User: A glutamate on one helix of my target, a DUF4936 domain-containing protein from Burkholderiales, lies at the heart of the site for an 84-residue minibinder. What surrounds it?

Target: MSDDFAALTATLPRSLFVYYRVPLAHQAAAREAINEIQQRLHEEHPGLTTRLMQRADTLEGSPEATWMEVYEHPNGVNAACEARLRDLADALPQGLIGARHVETFCPMASGL

Starting binder: SNEEKFEKIAEELAARLNLILDPEPYDDELALRFKDKNGNVYVFNFAEDDGKPIFAFLIIKKGKFPFYSFDSADSALAFVRSLQ

Predicted structure:
């Protein structure tokens, strides 16, 4: 049981969720910079899907937005793709966006 | 107005660098995106930070993202006029 369950979970595709704060004054620039990064990853990793989202319930008057980048692939986002994302993001200008927080998720294991 | 100053600076940027305005401008922001003939991207926006104006430029070229911000229309225009 545990070995079979662990093997099933180990083959589930993992996805990356990257979130950070963005000063409102930087949103246009940040959007274009992130779009460039995502376009580059999409070209280099066939089958990768990318999204850029913002938190829908941002407090009124907040000087910053919260953004979420989502990376998914039918076979899971592999280590090479994650490393490439990190390298591309390292080229972002200091202070354009807040600290990037990376979380990795997979689907919950479910029976047929 | 800051909108008029933004538009004047944007026109000068585009003219000096022979940029083409990209379709689909930003709806809720004073922000414009341009491309040059080589596909380099220029983003120019105006915003306020604690009531102070910010004129900001991002250039996307060869995997790099140089970013410049100015606290006045005059300094932003001078920056544009310094470009070649």
């Amino acid at each position: 049981m545990s070995d079979d369950f662990a093997a099933l979970t180990a083959t589930l595709p993992r996805s990356l969720f990257v979130y950070y704060r963005v000063p409102l004054a930087h949103q246009a620039a940040a959007r274009e910079a992130i779009n460039e990064i995502q376009q580059r990853l999409h070209e280099e990793h066939p089958g990768l899907t990318t999204r850029l989202m913002q938190r829908a319930d941002t407090l009124e008057g907040s000087p910053e937005a919260t953004w979420m980048e989502v990376y998914e692939h039918p076979n899971g986002v592999n280590a090479a793709c994650e490393a490439r994302l990190r390298d591309l993001a390292d080229a972002l200008p200091q202070g354009l966006i807040g600290a990037r927080h990376v979380e990795t998720f997979c689907p919950m294991a479910s029976g047929l | 107005s800051n909108e008029e100053k933004f538009e004047k600076i944007a026109e000068e940027l585009a003219a000096r660098l022979n940029l083409i305005l990209d379709p689909e401008p930003y709806d809720d922001e004073l922000a414009l995106r341009f491309k040059d003939k080589n596909g380099n991207v220029y983003v120019f926006n105006f915003a306020e930070d604690d009531g102070k104006p910010i004129f900001a430029f991002l250039i996307i070229k060869k995997g790099k993202f140089p970013f410049y911000s100015f606290d006045s229309a005059d300094s932003a225009l001078a920056f544009v006029r310094s470009l070649q």

Reply: That is target E32, which forms a salt bridge with binder R33 and a hydrogen bond with binder Y26. The binder's sheet covers the helix, with N45 near its beginning and F65 and F67 reaching toward the target loop around P93. All structures and binding effects here are computed; none of these binders has been made or assayed.

User: Tell me if G63A+F65Y in the binder compromises binding.

Reply: Yes, predicted binding is severely compromised, so the starting design remains the baseline. On strand 4, F65 nestles among target A33, E36, I37, A91, L92 and P93. Tyrosine loses target I37, A91 and L92, perhaps because its hydroxyl suits that greasy patch poorly. Loop residue A63, which grazes target R40, may share the blame.

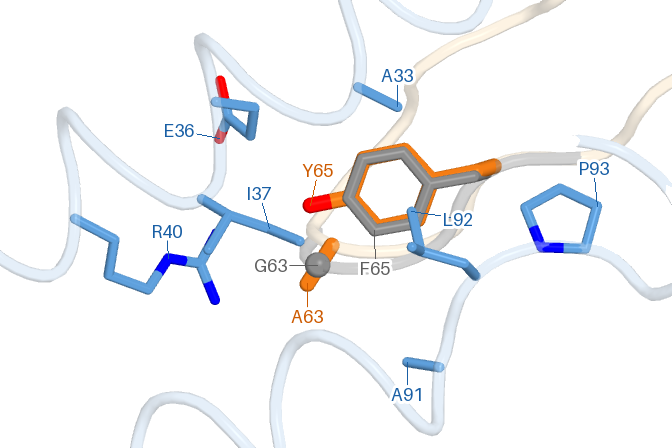
G63A+F65Y near target I37, R40, L92 and P93, with old side chains gray, new ones orange and target residues blue. These views use one predicted model apiece and draw its polar contacts as dashes; the description keeps to bonds found in a majority of the models.

User: Would the D27G+N45E variant hurt the binder's grip on the target?

Reply: No, it is predicted to improve it, and this becomes the baseline. On strand 2, N45 hydrogen-bonds to the backbone of target A25, whereas E45 reaches the backbone of target Q27, A28 and A29. A helix's first turn exposes amide groups, so a carboxylate cap plausibly explains the gain. Binder loop position 27 makes no lasting contact either way, though glycine could contribute indirectly.

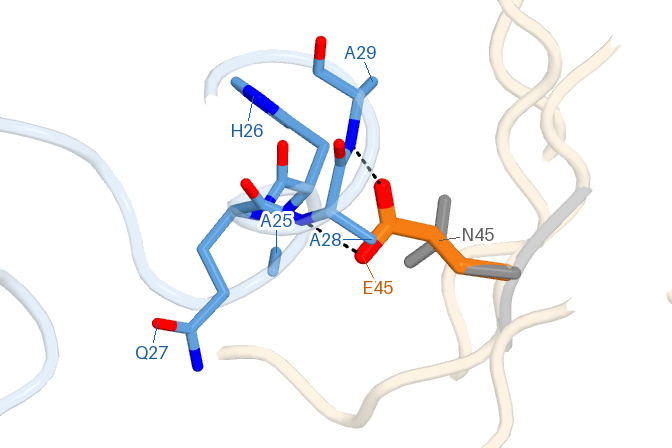
N45E beside target A25 through A29.

User: Evaluate D49R+F67L: better binder, worse binder, or equivalent?

Reply: Worse binder, by prediction, so neither mutation is kept. On strand 4, leucine retains phenylalanine's contacts with target H26, P93 and L96, while neither residue at strand 2 position 49 steadily engages the target. The contacts leave the decline unexplained.

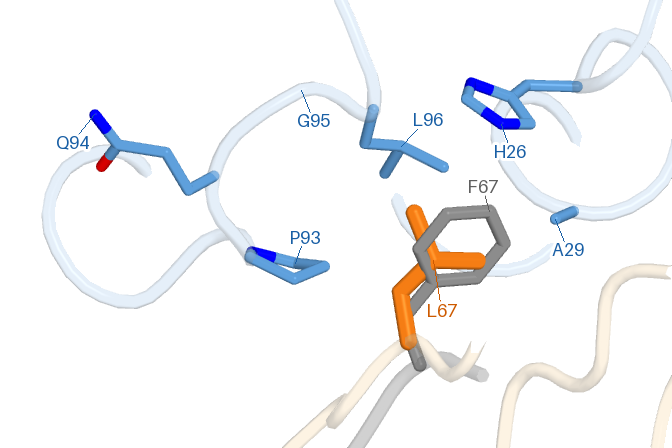
F67L with target H26, P93 and L96.

User: How would binding shift if the binder took on F67L+S69T?

Reply: It is not expected to shift, and the baseline stays. L67 again keeps the same partners, and its strand neighbor T69 brushes target H26, which serine does not. Leucine is thus tolerable in this pairing; either D49R causes the previous decline or T69 compensates here.

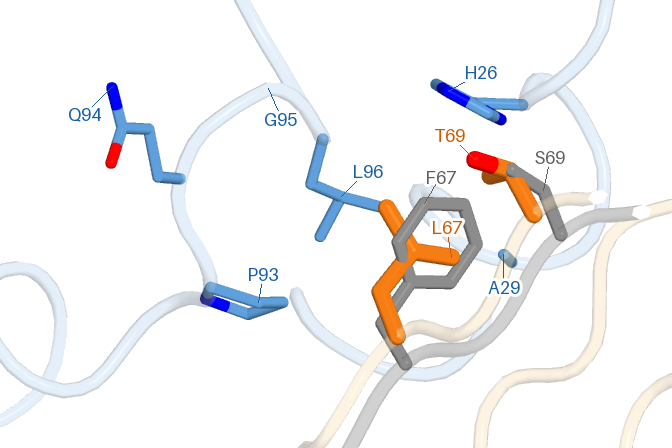
F67L+S69T with target H26, A29, P93 and L96.

User: Does E45S+F65Y hurt binding?

Reply: Yes, predicted binding suffers greatly, and the pair is dropped. Serine trades the helix cap for a hydrogen bond to the backbone of target A25, and tyrosine loses target A33, I37 and A91. Either loss could matter.

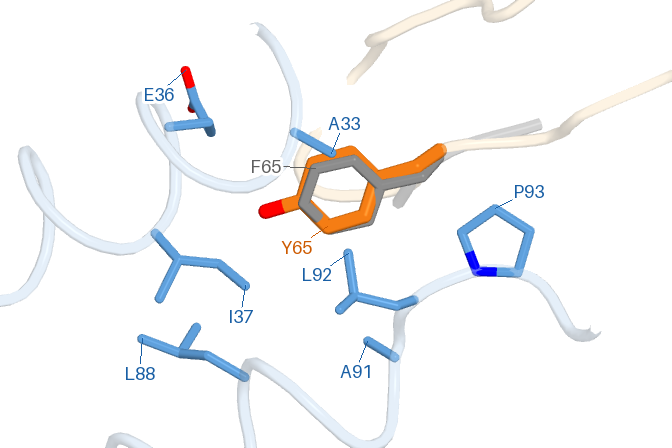
F65Y with target A33, E36, I37, A91, L92 and P93.

User: Tell me if E29L+P66T compromises binding.

Reply: It doesn't; it strengthens predicted binding, and both mutations join the baseline. Binder loop residue 29 gives up a hydrogen bond to target Q27 and instead lays leucine against target Q27 and A28. On strand 4, T66 skims target P93, where proline has no steady contact. Added nonpolar contact or a more regular strand could be responsible.

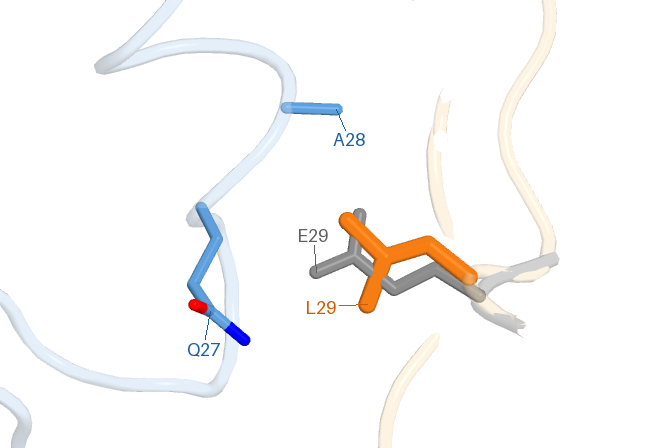
E29L beside target Q27 and A28.

User: Would R33L+E45L hurt the binder's grip?

Reply: Yes, it is predicted to weaken it sharply, and the baseline stands. No reliable bound arrangement emerges, so the new contacts are unknown. Leucines can supply neither the salt bridge from strand 1 to target E32 nor the helix cap.

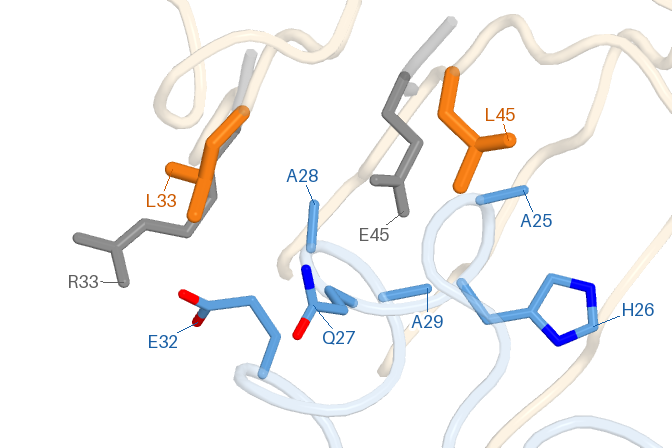
R33L+E45L with target Q27, A28, A29 and E32.

User: Evaluate R16H+L30P: better, worse, or equivalent?

Reply: Equivalent in the predictions, and not carried forward. Binder position 16 in helix 1 and position 30 in a loop lack lasting target contacts before and after. The backbone hydrogen bond from binder P25 to target R31 disappears at no evident cost.

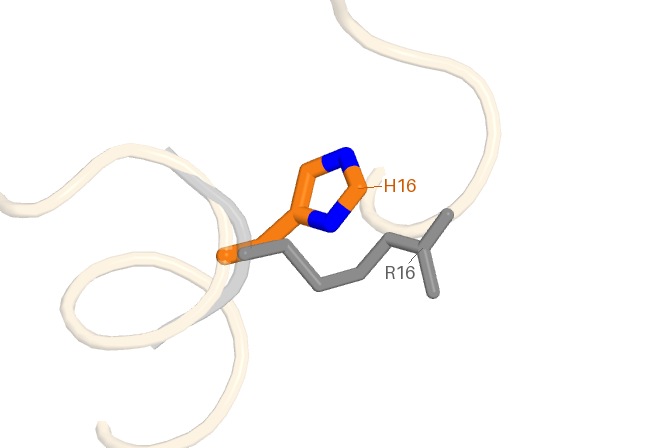
R16H, with no target residue near enough to draw.

User: How would binding shift with L29Q+V41L?

Reply: Computed binding stays about level, leaving the baseline in place. Glutamine keeps target Q27 but lets go of target A28, while L41 on strand 2 meets target E32 just as valine does. Leucine at binder position 29 therefore seems replaceable.

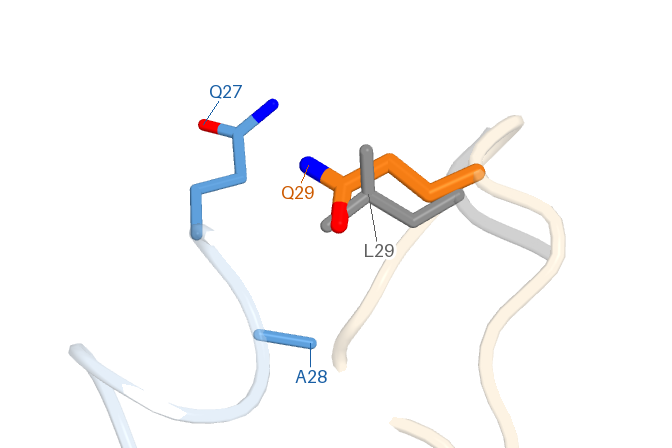
L29Q beside target Q27 and A28.

User: Does D49Y+A56I hurt binding?

Reply: No, predicted binding is essentially unchanged, so the baseline is too. Y49 turns a glancing contact with target P63 into a fuller one, and I56 on strand 3 does likewise with target H26. More contact does not automatically bring a benefit.

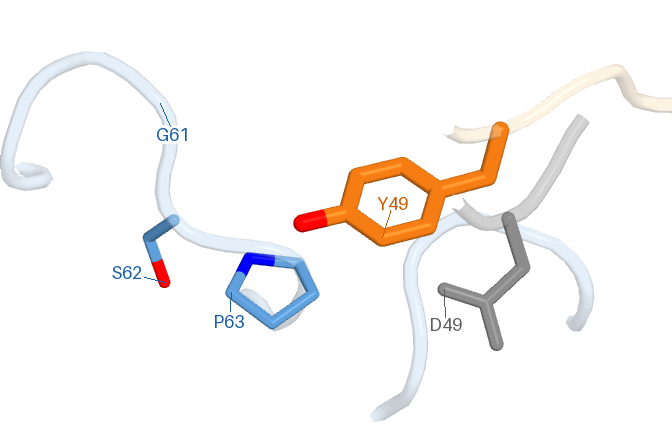
D49Y near target G61, S62 and P63.

User: Tell me if E45W+L58I compromises binding.

Reply: Yes, modelled binding is heavily compromised, and both are discarded. Tryptophan bonds to the backbone of target A25 and leans on target A29, but the cap is gone, as are the contacts of binder A47 and I54 with target A25. On strand 3, I58 keeps target A29 but exchanges target E32 and A33 for P93. The bulky ring may displace the sheet.

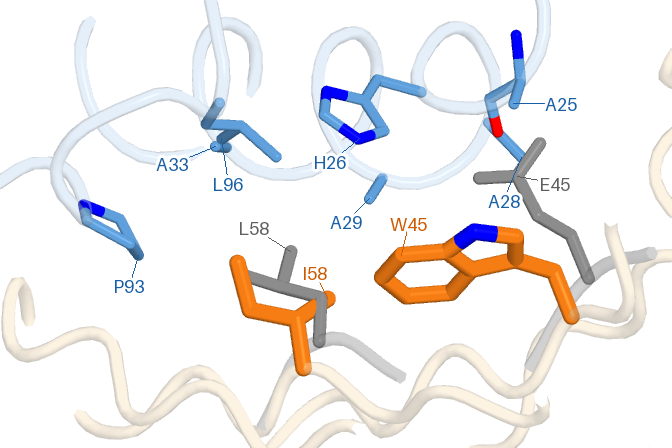
E45W+L58I with target A25, A28, A29, A33 and P93.

User: Would V43F+L58Y hurt the binder's grip?

Reply: Yes, a much weaker grip is predicted, so the baseline holds. V43 on strand 2 and L58 lie directly against the helix, between them covering target A28, A29, E32 and A33. The variant cannot be placed with confidence, possibly because aromatic rings overfill that space.

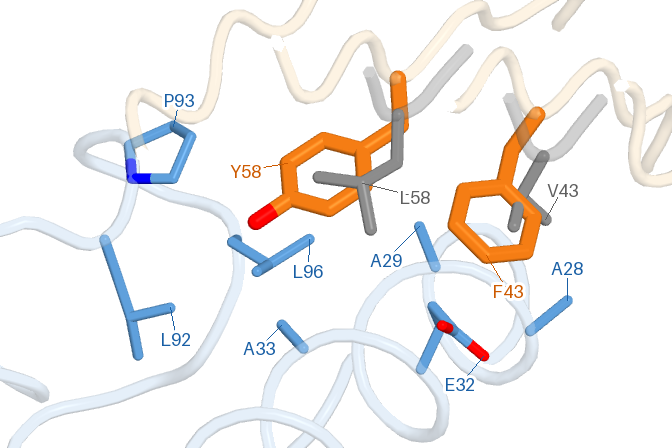
V43F+L58Y with target A28, A29, E32 and A33.

User: Evaluate L58I+I60A: better, worse, or equivalent?

Reply: Worse, as modelled, and not adopted. I58 gives up target A33 and picks up target L96. Further along strand 3, alanine loses I60's contact with target E36, and binder F65 slips off target I37. Thinner coverage of the helix is a likely cause.

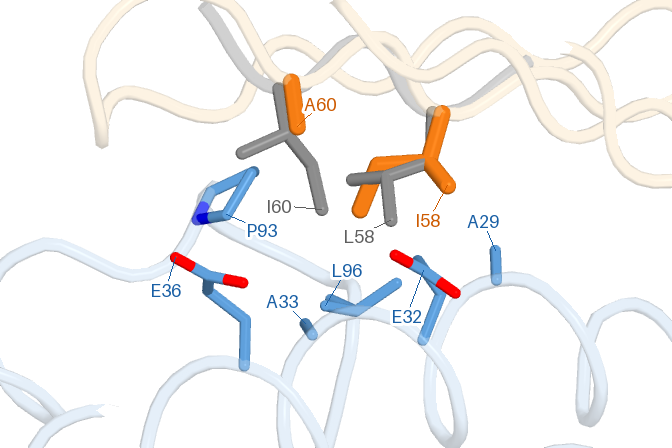
L58I+I60A with target A29, E32, A33, E36 and L96.

User: How would binding shift with L29I+F67D?

Reply: It is expected to weaken, so the baseline remains. F67 spans target H26, A29, P93 and L96, whereas aspartate retains only P93; a charge probably fits this largely nonpolar surface badly. I29 loses target A28, but that same loss is tolerated with glutamine, which points toward F67D without isolating it.

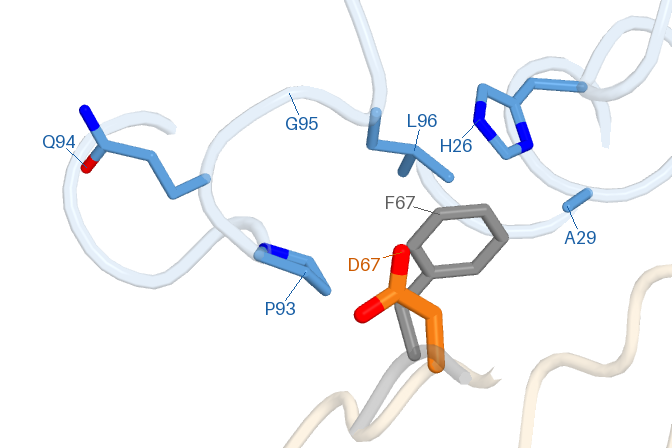
F67D with target H26, A29, P93 and L96.

User: Does E45A+L58I hurt binding?

Reply: Yes, it badly hurts predicted binding and is set aside. No dependable complex emerges, and alanine has no side-chain oxygen to cap the helix. L58I+I60A does less harm, suggesting that losing E45 is the larger problem.

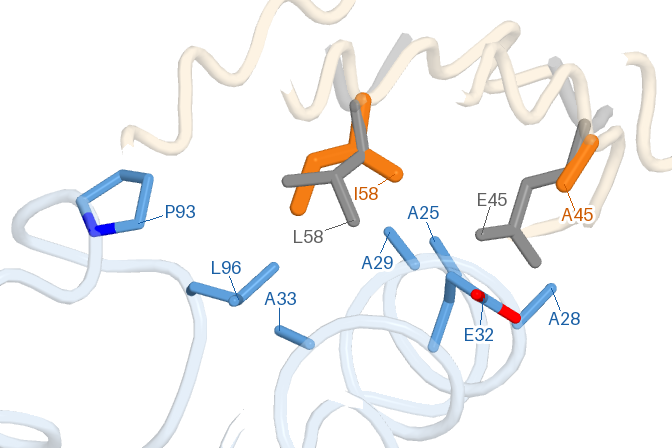
E45A+L58I with target A25, A28, A29, E32 and A33.

User: Tell me if A31G+F65V compromises binding.

Reply: Yes, predicted binding is compromised, and neither is retained. Valine holds target P93 but loses target A33, E36, I37 and L92, apparently too short to bridge helix and loop. Glycine removes a faint contact with target A28 and may also loosen strand 1.

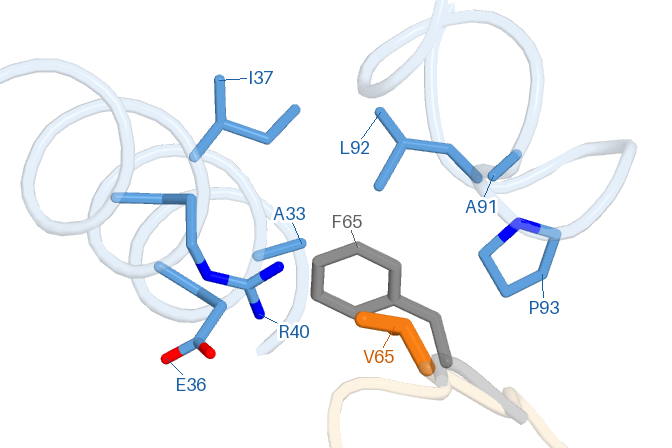
F65V with target A33, E36, I37, L92 and P93.

User: Would R33P+I60V hurt the binder's grip?

Reply: Yes, it is expected to weaken it, so the baseline is unchanged. Valine preserves the contact with target E36, but proline removes the salt bridge to target E32 and may distort strand 1. Binder P25 also loses its hydrogen bond to target R31. Proline is the likelier culprit.

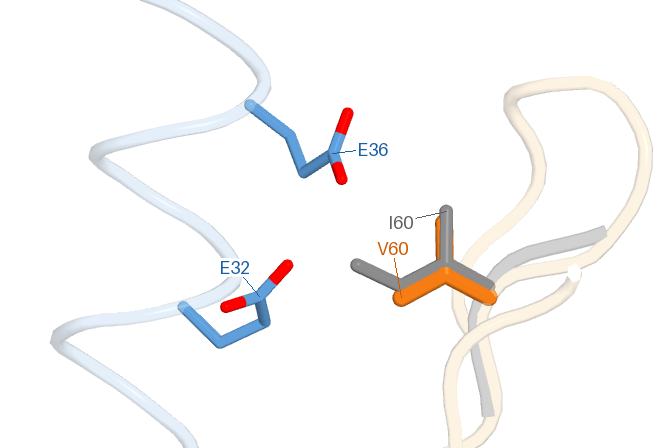
I60V beside target E32 and E36.

User: Which design comes out best, and what does this target want?

Reply: The best carries D27G+E29L+N45E+P66T and is predicted to bind far better than the start.

Its sequence: SNEEKFEKIAEELAARLNLILDPEPYGDLLALRFKDKNGNVYVFEFAEDDGKPIFAFLIIKKGKFTFYSFDSADSALAFVRSLQ

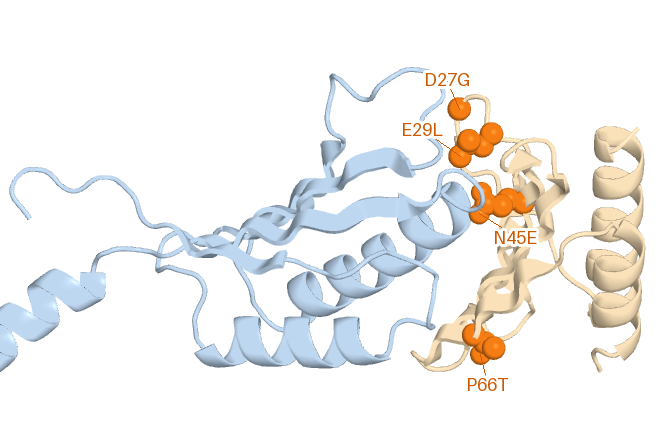
The whole final complex, target pale blue and binder pale orange, with side chains that differ from the start as orange spheres.

The predictions favor glutamate at binder position 45, capping the backbone of target Q27, A28 and A29; every variant replacing it fares far worse. They also favor binder R33 paired with target E32, and medium-sized aliphatic side chains along the helix, as in binder V43, L58 and I60. Phenylalanine at binder position 65 bridges the target's helix and loop, while position 67 suits a hydrophobic residue, with phenylalanine the safer choice. Binder position 29 appears more forgiving.

The predictions discourage paired aromatics at binder positions 43 and 58, tyrosine or valine at 65, aspartate at 67 and proline at 33. Because the mutations come in pairs, each preference remains an inference.